Mutating a minibinder against a head-tail adaptor protein

The target is the head-tail adaptor protein of an Alphaproteobacteria bacterium, or possibly one domain of it: MTAFSRSVDSLFAKLGVAATFQPRIGMNRAVTLIPKRPDEIIGLRQSDISSEVTLFDLRINEVADPKADDVVIYQGEEYRIIGEPRRDIHRLIWTVEAVKR

The starting design is a 75-residue minibinder: SRRFIIEAVSPNEVRARDLDTDKYLFARPFQGGFFVIVVDDNVVIVELPDAEPGKKYPVEVEDDDDDVIFVKPVQ

Modelled complex:
Amino acid sequence: MTAFSRSVDSLFAKLGVAATFQPRIGMNRAVTLIPKRPDEIIGLRQSDISSEVTLFDLRINEVADPKADDVVIYQGEEYRIIGEPRRDIHRLIWTVEAVKR
Amino acid sequence: SRRFIIEAVSPNEVRARDLDTDKYLFARPFQGGFFVIVVDDNVVIVELPDAEPGKKYPVEVEDDDDDVIFVKPVQ
């Protein structure tokens, strides 16, 4: 067991939600993700665009290389990944920004 | 009970050190004002809305059966 892989297992076991990852190319995959609410967007009326950004934590062992335009299907809604996904410092978790379609 | 210290390093980096074992714990930002730490198999969510970079915040958590524990730092 690596230094933090068991901790990440516990994190997703406690906070994770079933979802589907739909890459732009390739087959859909069942995943367990953690949805996160972006506080800056809630507290700031900053844009004339009505889009809402949602953050998702994905497990690297379930999704090795998420990219912009890949889709997360969560609670029956499609979320399109925007920008560049960010790995955590332990390289166990991807954080992606996505907008509901 | 379990005691640890949290230090916010940057908006995307947090460190947590177990005071009983003197080892680092898995820790990361969770949502605005909150950090998540994993202590053994327990997930602890700590409210720290005004965390200052470099400042250390002691936290104490009682062990219980809950899957997720919400706490505030000591003092």
């Amino acid at each position: 067991m690596t230094a933090f892989s068991r901790s990440v297992d516990s994190l997703f076991a406690k906070l994770g939600v079933a979802a589907t990852f739909q890459p732009r190319i390739g087959m859909n995959r069942a995943v367990t993700l953690i949805p996160k609410r972006p506080d800056e967007i809630i507290g700031l009326r900053q844009s004339d665009i009505s889009s809402e950004v949602t953050l998702f934590d994905l497990r690297i062992n379930e999704v090795a290389d998420p990219k912009a335009d890949d889709v997360v299907i969560y609670q029956g809604e499609e979320y399109r990944i925007i920008g560049e996904p960010r790995r955590d410092i332990h390289r166990l978790i991807w954080t992606v920004e996505a907008v509901k379609r | 009970s379990r005691r640890f210290i949290i230090e916010a390093v940057s908006p995307n980096e947090v460190r947590a050190r177990d005071l009983d074992t003197d080892k680092y714990l898995f820790a990361r930002p969770f949502q605005g004002g909150f950090f998540v730490i994993v202590v053994d198999d327990n997930v602890v969510i700590v409210e720290l809305p005004d965390a200052e970079p470099g400042k250390k915040y002691p936290v104490e958590v009682e062990d219980d059966d809950d899957d997720v524990i919400f706490v505030k730092p000591v003092q």

The site combines a helical stretch of the target, carrying Ser7, Val8, Leu11 and Leu15, with strand residues Ile34, Lys36, Asp57 and Ile93 and the neighbouring loops. The binder meets it mainly through its fourth strand, which presents Phe26, Arg28, Phe30 and Gln31. Binder valines 36, 38 and 43 lie along the helix, while binder Asp41 and Asp67 form salt bridges with target Arg6 and Lys14, respectively.

All structures here are predictions, and every binding outcome is computed from them rather than measured. Each trial is built on and compared with the baseline, the best design so far.

1. The pair under evaluation is p.Tyr24Trp/p.Val38Leu, and the result is predicted to be a far looser binder than the baseline. Binder Tyr24, on the third strand, only grazes target Phe4, while Val38, on the fifth, rests against target Ser7. Both replacements are bulkier and may crowd the helix, but the variant has no reliable docked structure, so neither can be singled out. The starting design remains the baseline.

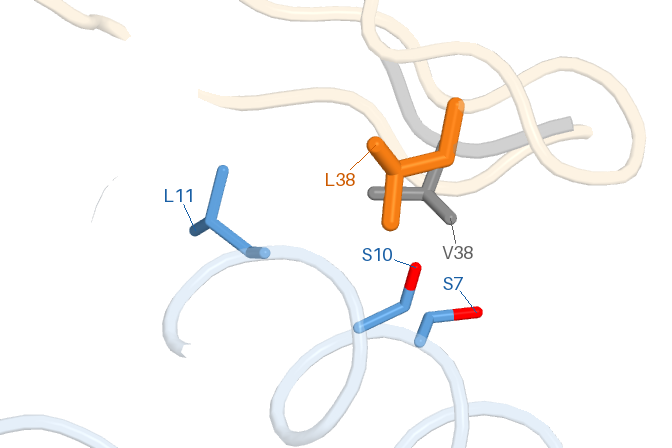
Binder p.Val38Leu beside target Ser7, Ser10 and Leu11, with the old side chain gray, the new one orange and the target's residues blue. In every panel, a dashed line is a polar contact in that particular model; the text counts only contacts that most of the models share.

2. Here's what p.Phe30Tyr/p.Val43Ala does to this binder: it lowers predicted affinity sharply. In the baseline, binder Phe30 leans on target Leu15, and Val43, on the sixth strand, covers target Leu11, Lys14 and Leu15. The variant cannot be placed with confidence. Adding a hydroxyl and trimming a valine could each spoil this largely nonpolar patch, and both mutations are dropped.

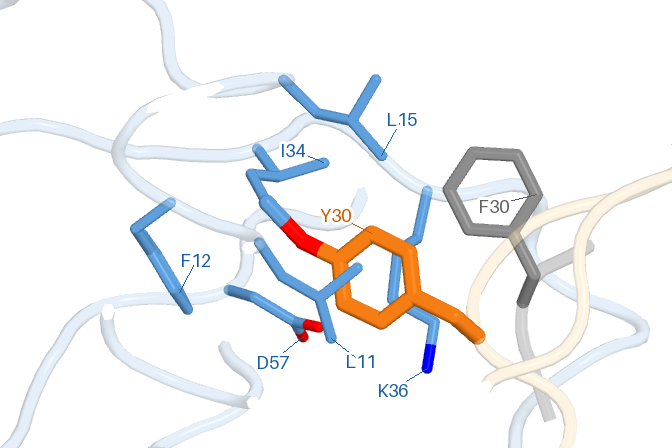
Binder p.Phe30Tyr among target Leu11, Phe12, Leu15, Ile34, Lys36 and Asp57.

3. Basically, p.Phe26Leu pushes predicted binding a long way downward. The binder's Phe26 ring sits among target Phe4, Ser7, Val8 and His90, and with leucine there no convincing complex emerges. Leucine is still hydrophobic, so I infer that this pocket needs the breadth and flat face of the ring. Phe26 stays.

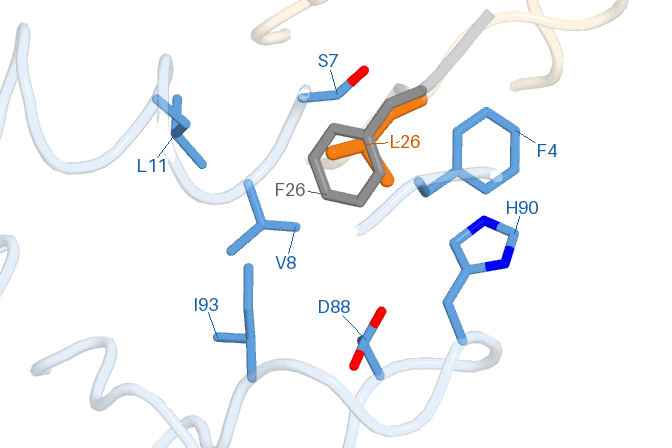
Binder p.Phe26Leu, laid onto the earlier pose, with target residues including Phe4, Ser7, Val8 and His90.

4. Consider p.Glu13Arg/p.Asp41Tyr, which is expected to worsen binding greatly. Binder Glu13, on the second strand, brushes target Ile89, while loop residue Asp41 pairs with target Arg6 and hydrogen-bonds to target Ser10. The new side chains have no trustworthy placement. Tyrosine cannot keep the salt bridge, which is a plausible cause, but the charge reversal at position 13 may also matter. Neither mutation is kept.

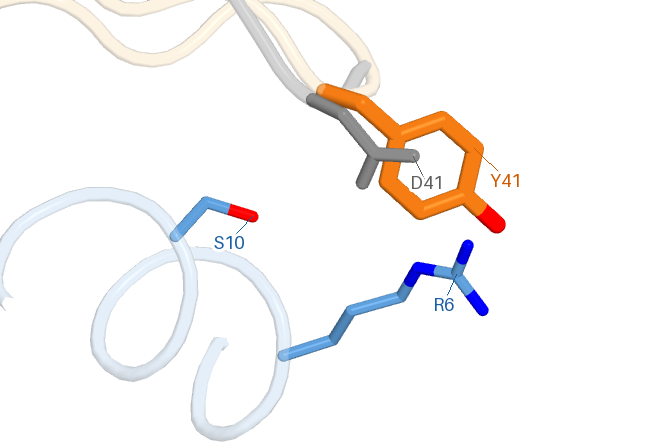
Binder p.Asp41Tyr, superposed on the earlier pose, near target Arg6 and Ser10.

5. When binding is assessed for p.Val38Ser/p.Asp40Arg, the variant is predicted to bind far less strongly than the baseline. Binder Val38 offers a nonpolar surface to target Ser7, whereas Asp40, in a loop, has no stable partner. The variant's docking is uncertain. Serine may pack too poorly, or the new arginine may be unwelcome near a helix bearing target Arg6 and Lys14. The baseline stands.

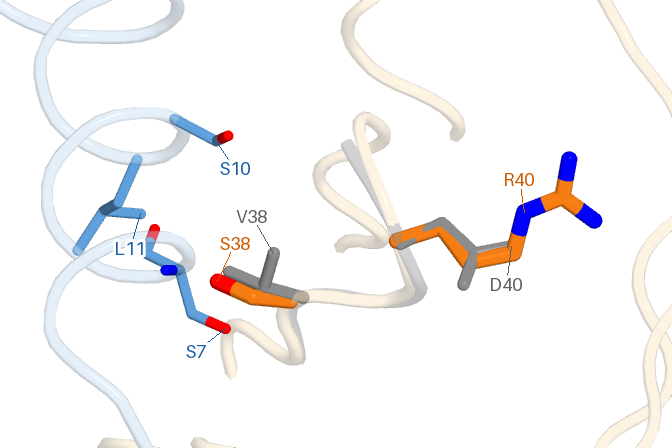
Binder p.Val38Ser/p.Asp40Arg, laid onto the earlier pose, with target Ser7, Ser10 and Leu11.

6. It is p.Ala8Ile/p.Arg28Tyr that is evaluated next, and the result is a tighter predicted binder than the baseline. Binder Arg28 has a salt bridge to target Asp57 and a hydrogen bond to target Thr95, but sits close to the positive charge of target Lys36. Tyr28 hydrogen-bonds to that same aspartate, keeps the packing against target Ile93 and adds target Leu11. Binder Phe26 also reaches target Ile93, while binder Val36 loses target Leu11. A neutral ring probably suits this spot because it satisfies the aspartate without repelling the lysine. Binder position 8, on the first strand, makes no steady contact before or after, although the trial cannot separate the two mutations. Both enter the baseline.

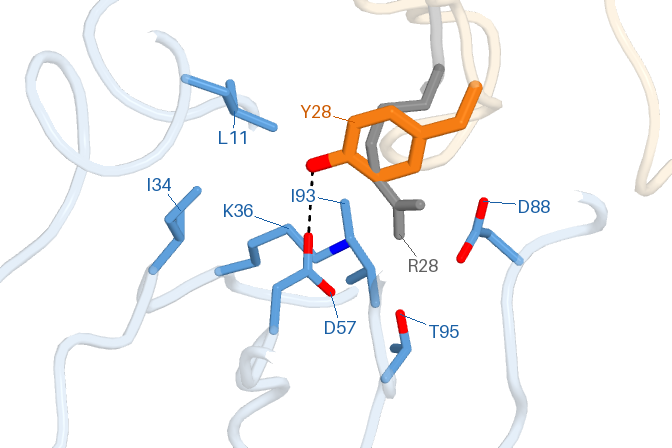
Binder p.Arg28Tyr with target residues including Leu11, Lys36, Asp57, Ile93 and Thr95.

7. Here's what p.Phe34Leu/p.Phe70Leu does: it keeps computed affinity about the same. Neither binder phenylalanine has a lasting contact with the target. Leu34, on the fifth strand, just reaches target Ile41, and Leu70, in a loop, settles against target Ile42. These added contacts bring no evident net benefit, and the mutations are not carried forward.

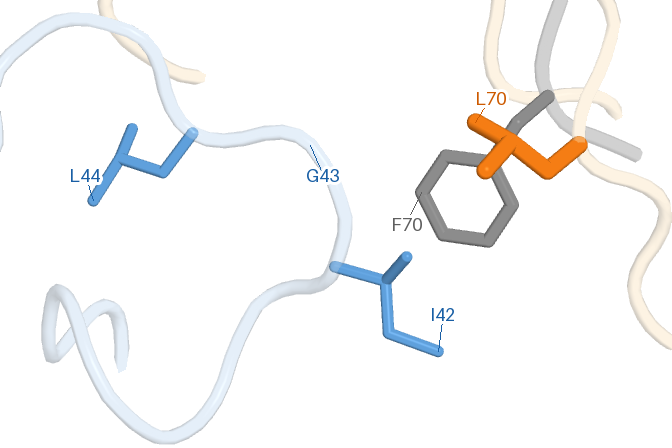
Binder p.Phe70Leu beside target Ile42, Gly43 and Leu44.

8. On the present baseline, p.Phe26Leu pushes modelled binding downward. This time the binder's leucine can be placed: it still touches target Phe4, Ser7 and Val8, but loses target His90 and Ile93. That suggests phenylalanine spans the pocket from the helix to the opposite wall, while leucine covers only the helix side. Phe26 is retained.

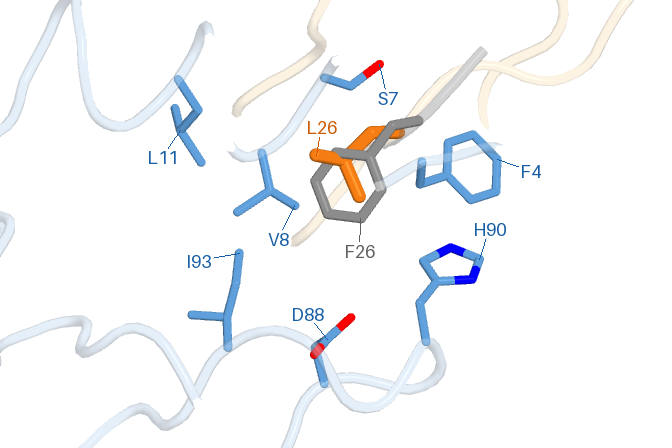
Binder p.Phe26Leu amid target residues including Phe4, Ser7, Val8, His90 and Ile93.

9. Consider p.Asp65Ser, which is predicted to leave binding more or less alone. This binder loop position has no steady contact with the target as either aspartate or serine. Elsewhere, binder Gln31 picks up a hydrogen bond to the backbone of target Lys36, with no apparent advantage overall. The baseline keeps Asp65.

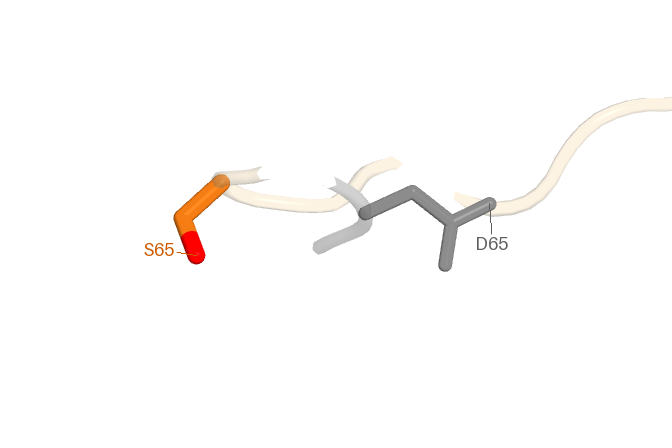
Binder p.Asp65Ser, with the old binder laid onto the new pose and no target residue close enough to draw.

10. Assessed for binding to the target, the p.Tyr28Val variant is expected to bind less strongly than the baseline. Binder Tyr28 lies against target Leu11 and Ile93 and hydrogen-bonds to target Asp57. Valine gives all of that up for a glancing contact with target Asp88. It seems too short for the nonpolar surface, and it has no polar tip to offer the aspartate. Tyr28 stays.

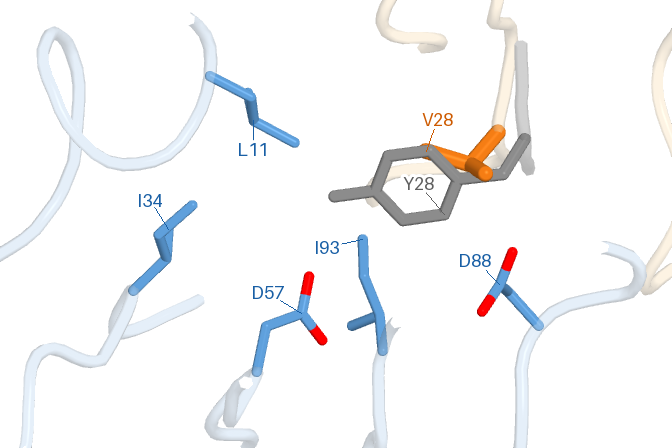
Binder p.Tyr28Val with target Leu11, Ile34, Asp57, Asp88 and Ile93.

11. The mutation under evaluation is p.Phe30Asp, and it gives a far looser predicted binder. In the current baseline, binder Phe30 rests on target Ile34 and Lys36, and its backbone hydrogen-bonds to that lysine. Aspartate could in principle pair with a lysine, yet no dependable complex results. Losing the ring's packing and partly burying a charge probably cost more than such a pairing could return. The mutation is discarded.

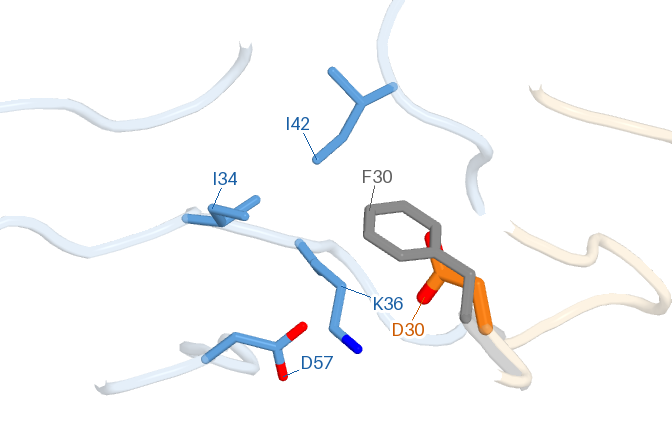
Binder p.Phe30Asp, laid onto the earlier pose, with target Ile34, Lys36, Ile42 and Asp57.

12. Here's what p.Leu25Ser/p.Tyr28Phe does to the binder: it lowers modelled affinity greatly. Binder loop position 25 skims target Phe4 before and after. Phe28 keeps target Leu11 but loses target Ile93 and, lacking the hydroxyl, the hydrogen bond to target Asp57. That argues for the hydroxyl, but valine also lacks it and suffers less, so Ser25 may contribute in a way the contacts do not show. Neither mutation is kept.

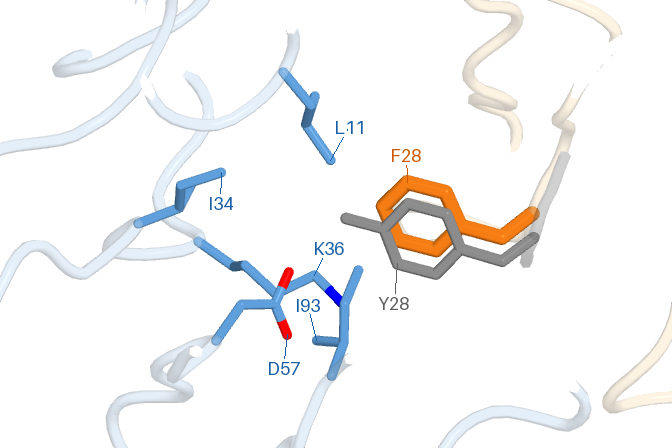
Binder p.Tyr28Phe with target Leu11, Ile34, Lys36, Asp57 and Ile93.

13. Basically, p.Phe26Val/p.Asp40Trp sends predicted binding steeply downward. Binder Phe26 fills the pocket lined by target Phe4, Ser7, Val8, His90 and Ile93, while Asp40 only brushes target Ser10. The variant finds no well-defined position on the target. Valine is smaller even than leucine, so an underfilled pocket is a likely cause, though the bulky tryptophan may share the blame. The baseline is unchanged.

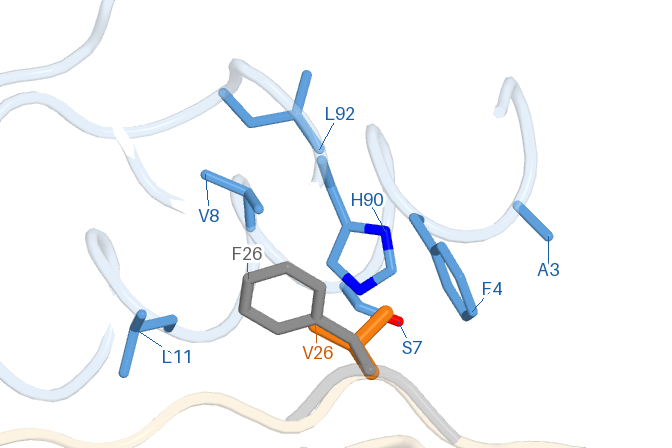
Binder p.Phe26Val, superposed on the earlier pose, with target residues including Phe4, Val8, Leu11 and His90.

14. Consider p.Phe26Arg, which is computed to worsen binding severely. The binder loses its ring between target Phe4, Val8, His90 and Ile93, and the resulting complex is too uncertain to read. Arginine has ample length, but it is flexible and charged, so reach alone appears insufficient in this mostly nonpolar pocket. Phe26 stays again.

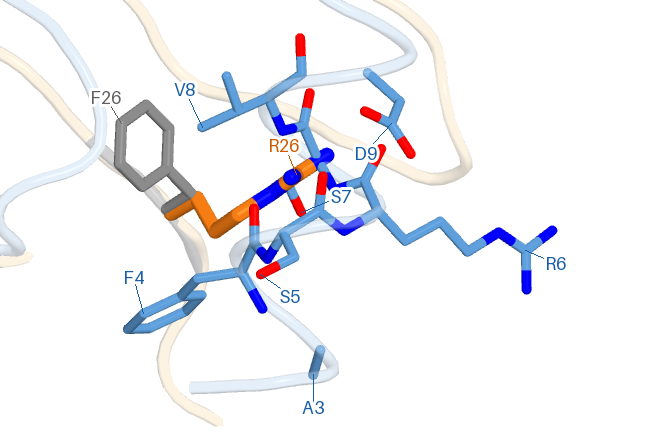
Binder p.Phe26Arg, laid onto the earlier pose, beside target residues Ala3 through Asp9.

15. When binding is assessed for p.Phe30Tyr/p.Val38Asp, the variant is predicted to bind much less strongly than the baseline. Binder residue 30 trades target Ile34 and Lys36, including the backbone hydrogen bond, for target Leu15. Asp38 stays against target Ser7 and adds a hydrogen bond to it. Elsewhere, binder Gln31 gains target Arg37 and binder Val68 moves from target Leu15 to Lys14, while binder Phe26 loses target Ile93 and binder Asp41 loses its bond to target Ser10. The new contacts apparently fail to offset the losses, and burying a carboxylate may add a cost. Neither mutation is tested alone, and both are dropped.

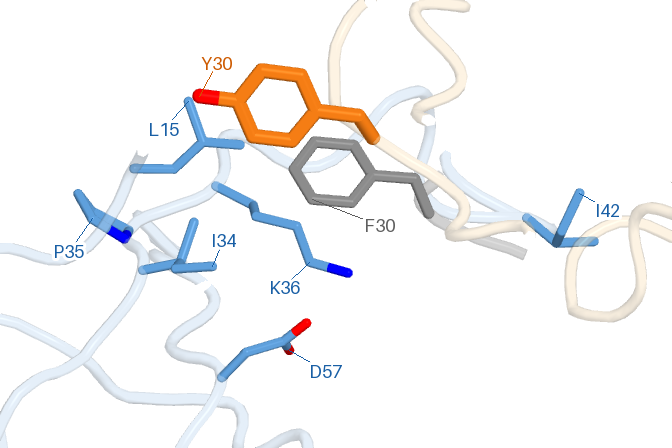
Binder p.Phe30Tyr with target Leu15, Ile34, Pro35, Lys36, Ile42 and Asp57.

16. It is p.Pro29Gln that is evaluated here, and the result is predicted to be a tighter binder than the baseline. Binder Pro29 lies in the fourth strand without a steady target contact. Gln29 makes a backbone hydrogen bond to target Lys36, lies against target Ile41 and Ile42, and hydrogen-bonds to the backbone of the latter. The pose shifts, bringing binder Ile8 onto target Ile42 and binder Pro11 onto target Gly43 and Leu44. In exchange, binder Phe26 loses target Ile93, Phe30 its backbone bond to target Lys36, and Asp41 a hydrogen bond to target Ser10. Replacing proline frees a backbone amide and supplies a longer polar side chain, which plausibly lets the strand engage this target loop. The mutation is kept.

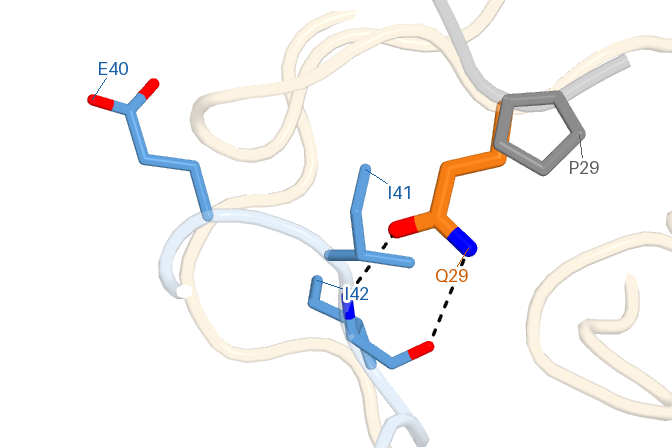
Binder p.Pro29Gln, with the old binder laid onto the new pose, beside target Glu40, Ile41 and Ile42.

The best design overall carries p.Ala8Ile/p.Arg28Tyr/p.Pro29Gln, has a confidently modelled interface and is predicted to bind far better than the start: SRRFIIEIVSPNEVRARDLDTDKYLFAYQFQGGFFVIVVDDNVVIVELPDAEPGKKYPVEVEDDDDDVIFVKPVQ

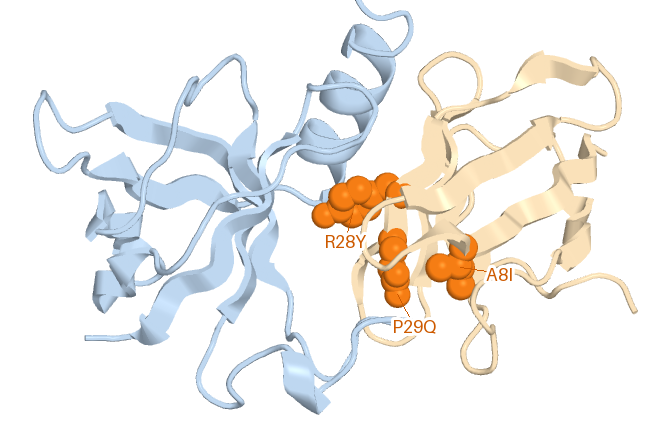
The whole final complex, with the target pale blue, the binder pale orange and the side chains that differ from the start as orange spheres.

For this target, the predictions favor a binder strand with alternating aromatic side chains. Binder position 26 does best with phenylalanine, set among target Phe4, Ser7, Val8, Leu11 and His90. Position 28 favors tyrosine, whose ring covers target Leu11, Ile34 and Ile93 while its hydroxyl can bond to target Asp57. Position 30 favors phenylalanine against target Leu15, Ile34 and Lys36. Between the last two, glutamine is preferred to proline at 29, reaching the target loop around Ile42. In the final model, binder Ile8, Pro11, Phe35 and Pro53 add nonpolar packing on that loop, and binder Gln31 and Gly32 hydrogen-bond to target Arg37 and Glu40, respectively.

Along the target helix, the predictions favor keeping the binder's compact Val38 and Val43, and its Asp41 opposite target Arg6, though that evidence comes only from paired mutations. Binder Asp67 pairs with target Lys14 but is untested, and the mutations at binder positions 34, 65 and 70 make little difference. The changes to avoid, by these predictions, are a smaller or charged residue at 26, a residue at 28 without both ring and hydroxyl, and a carboxylate in place of the ring at 30.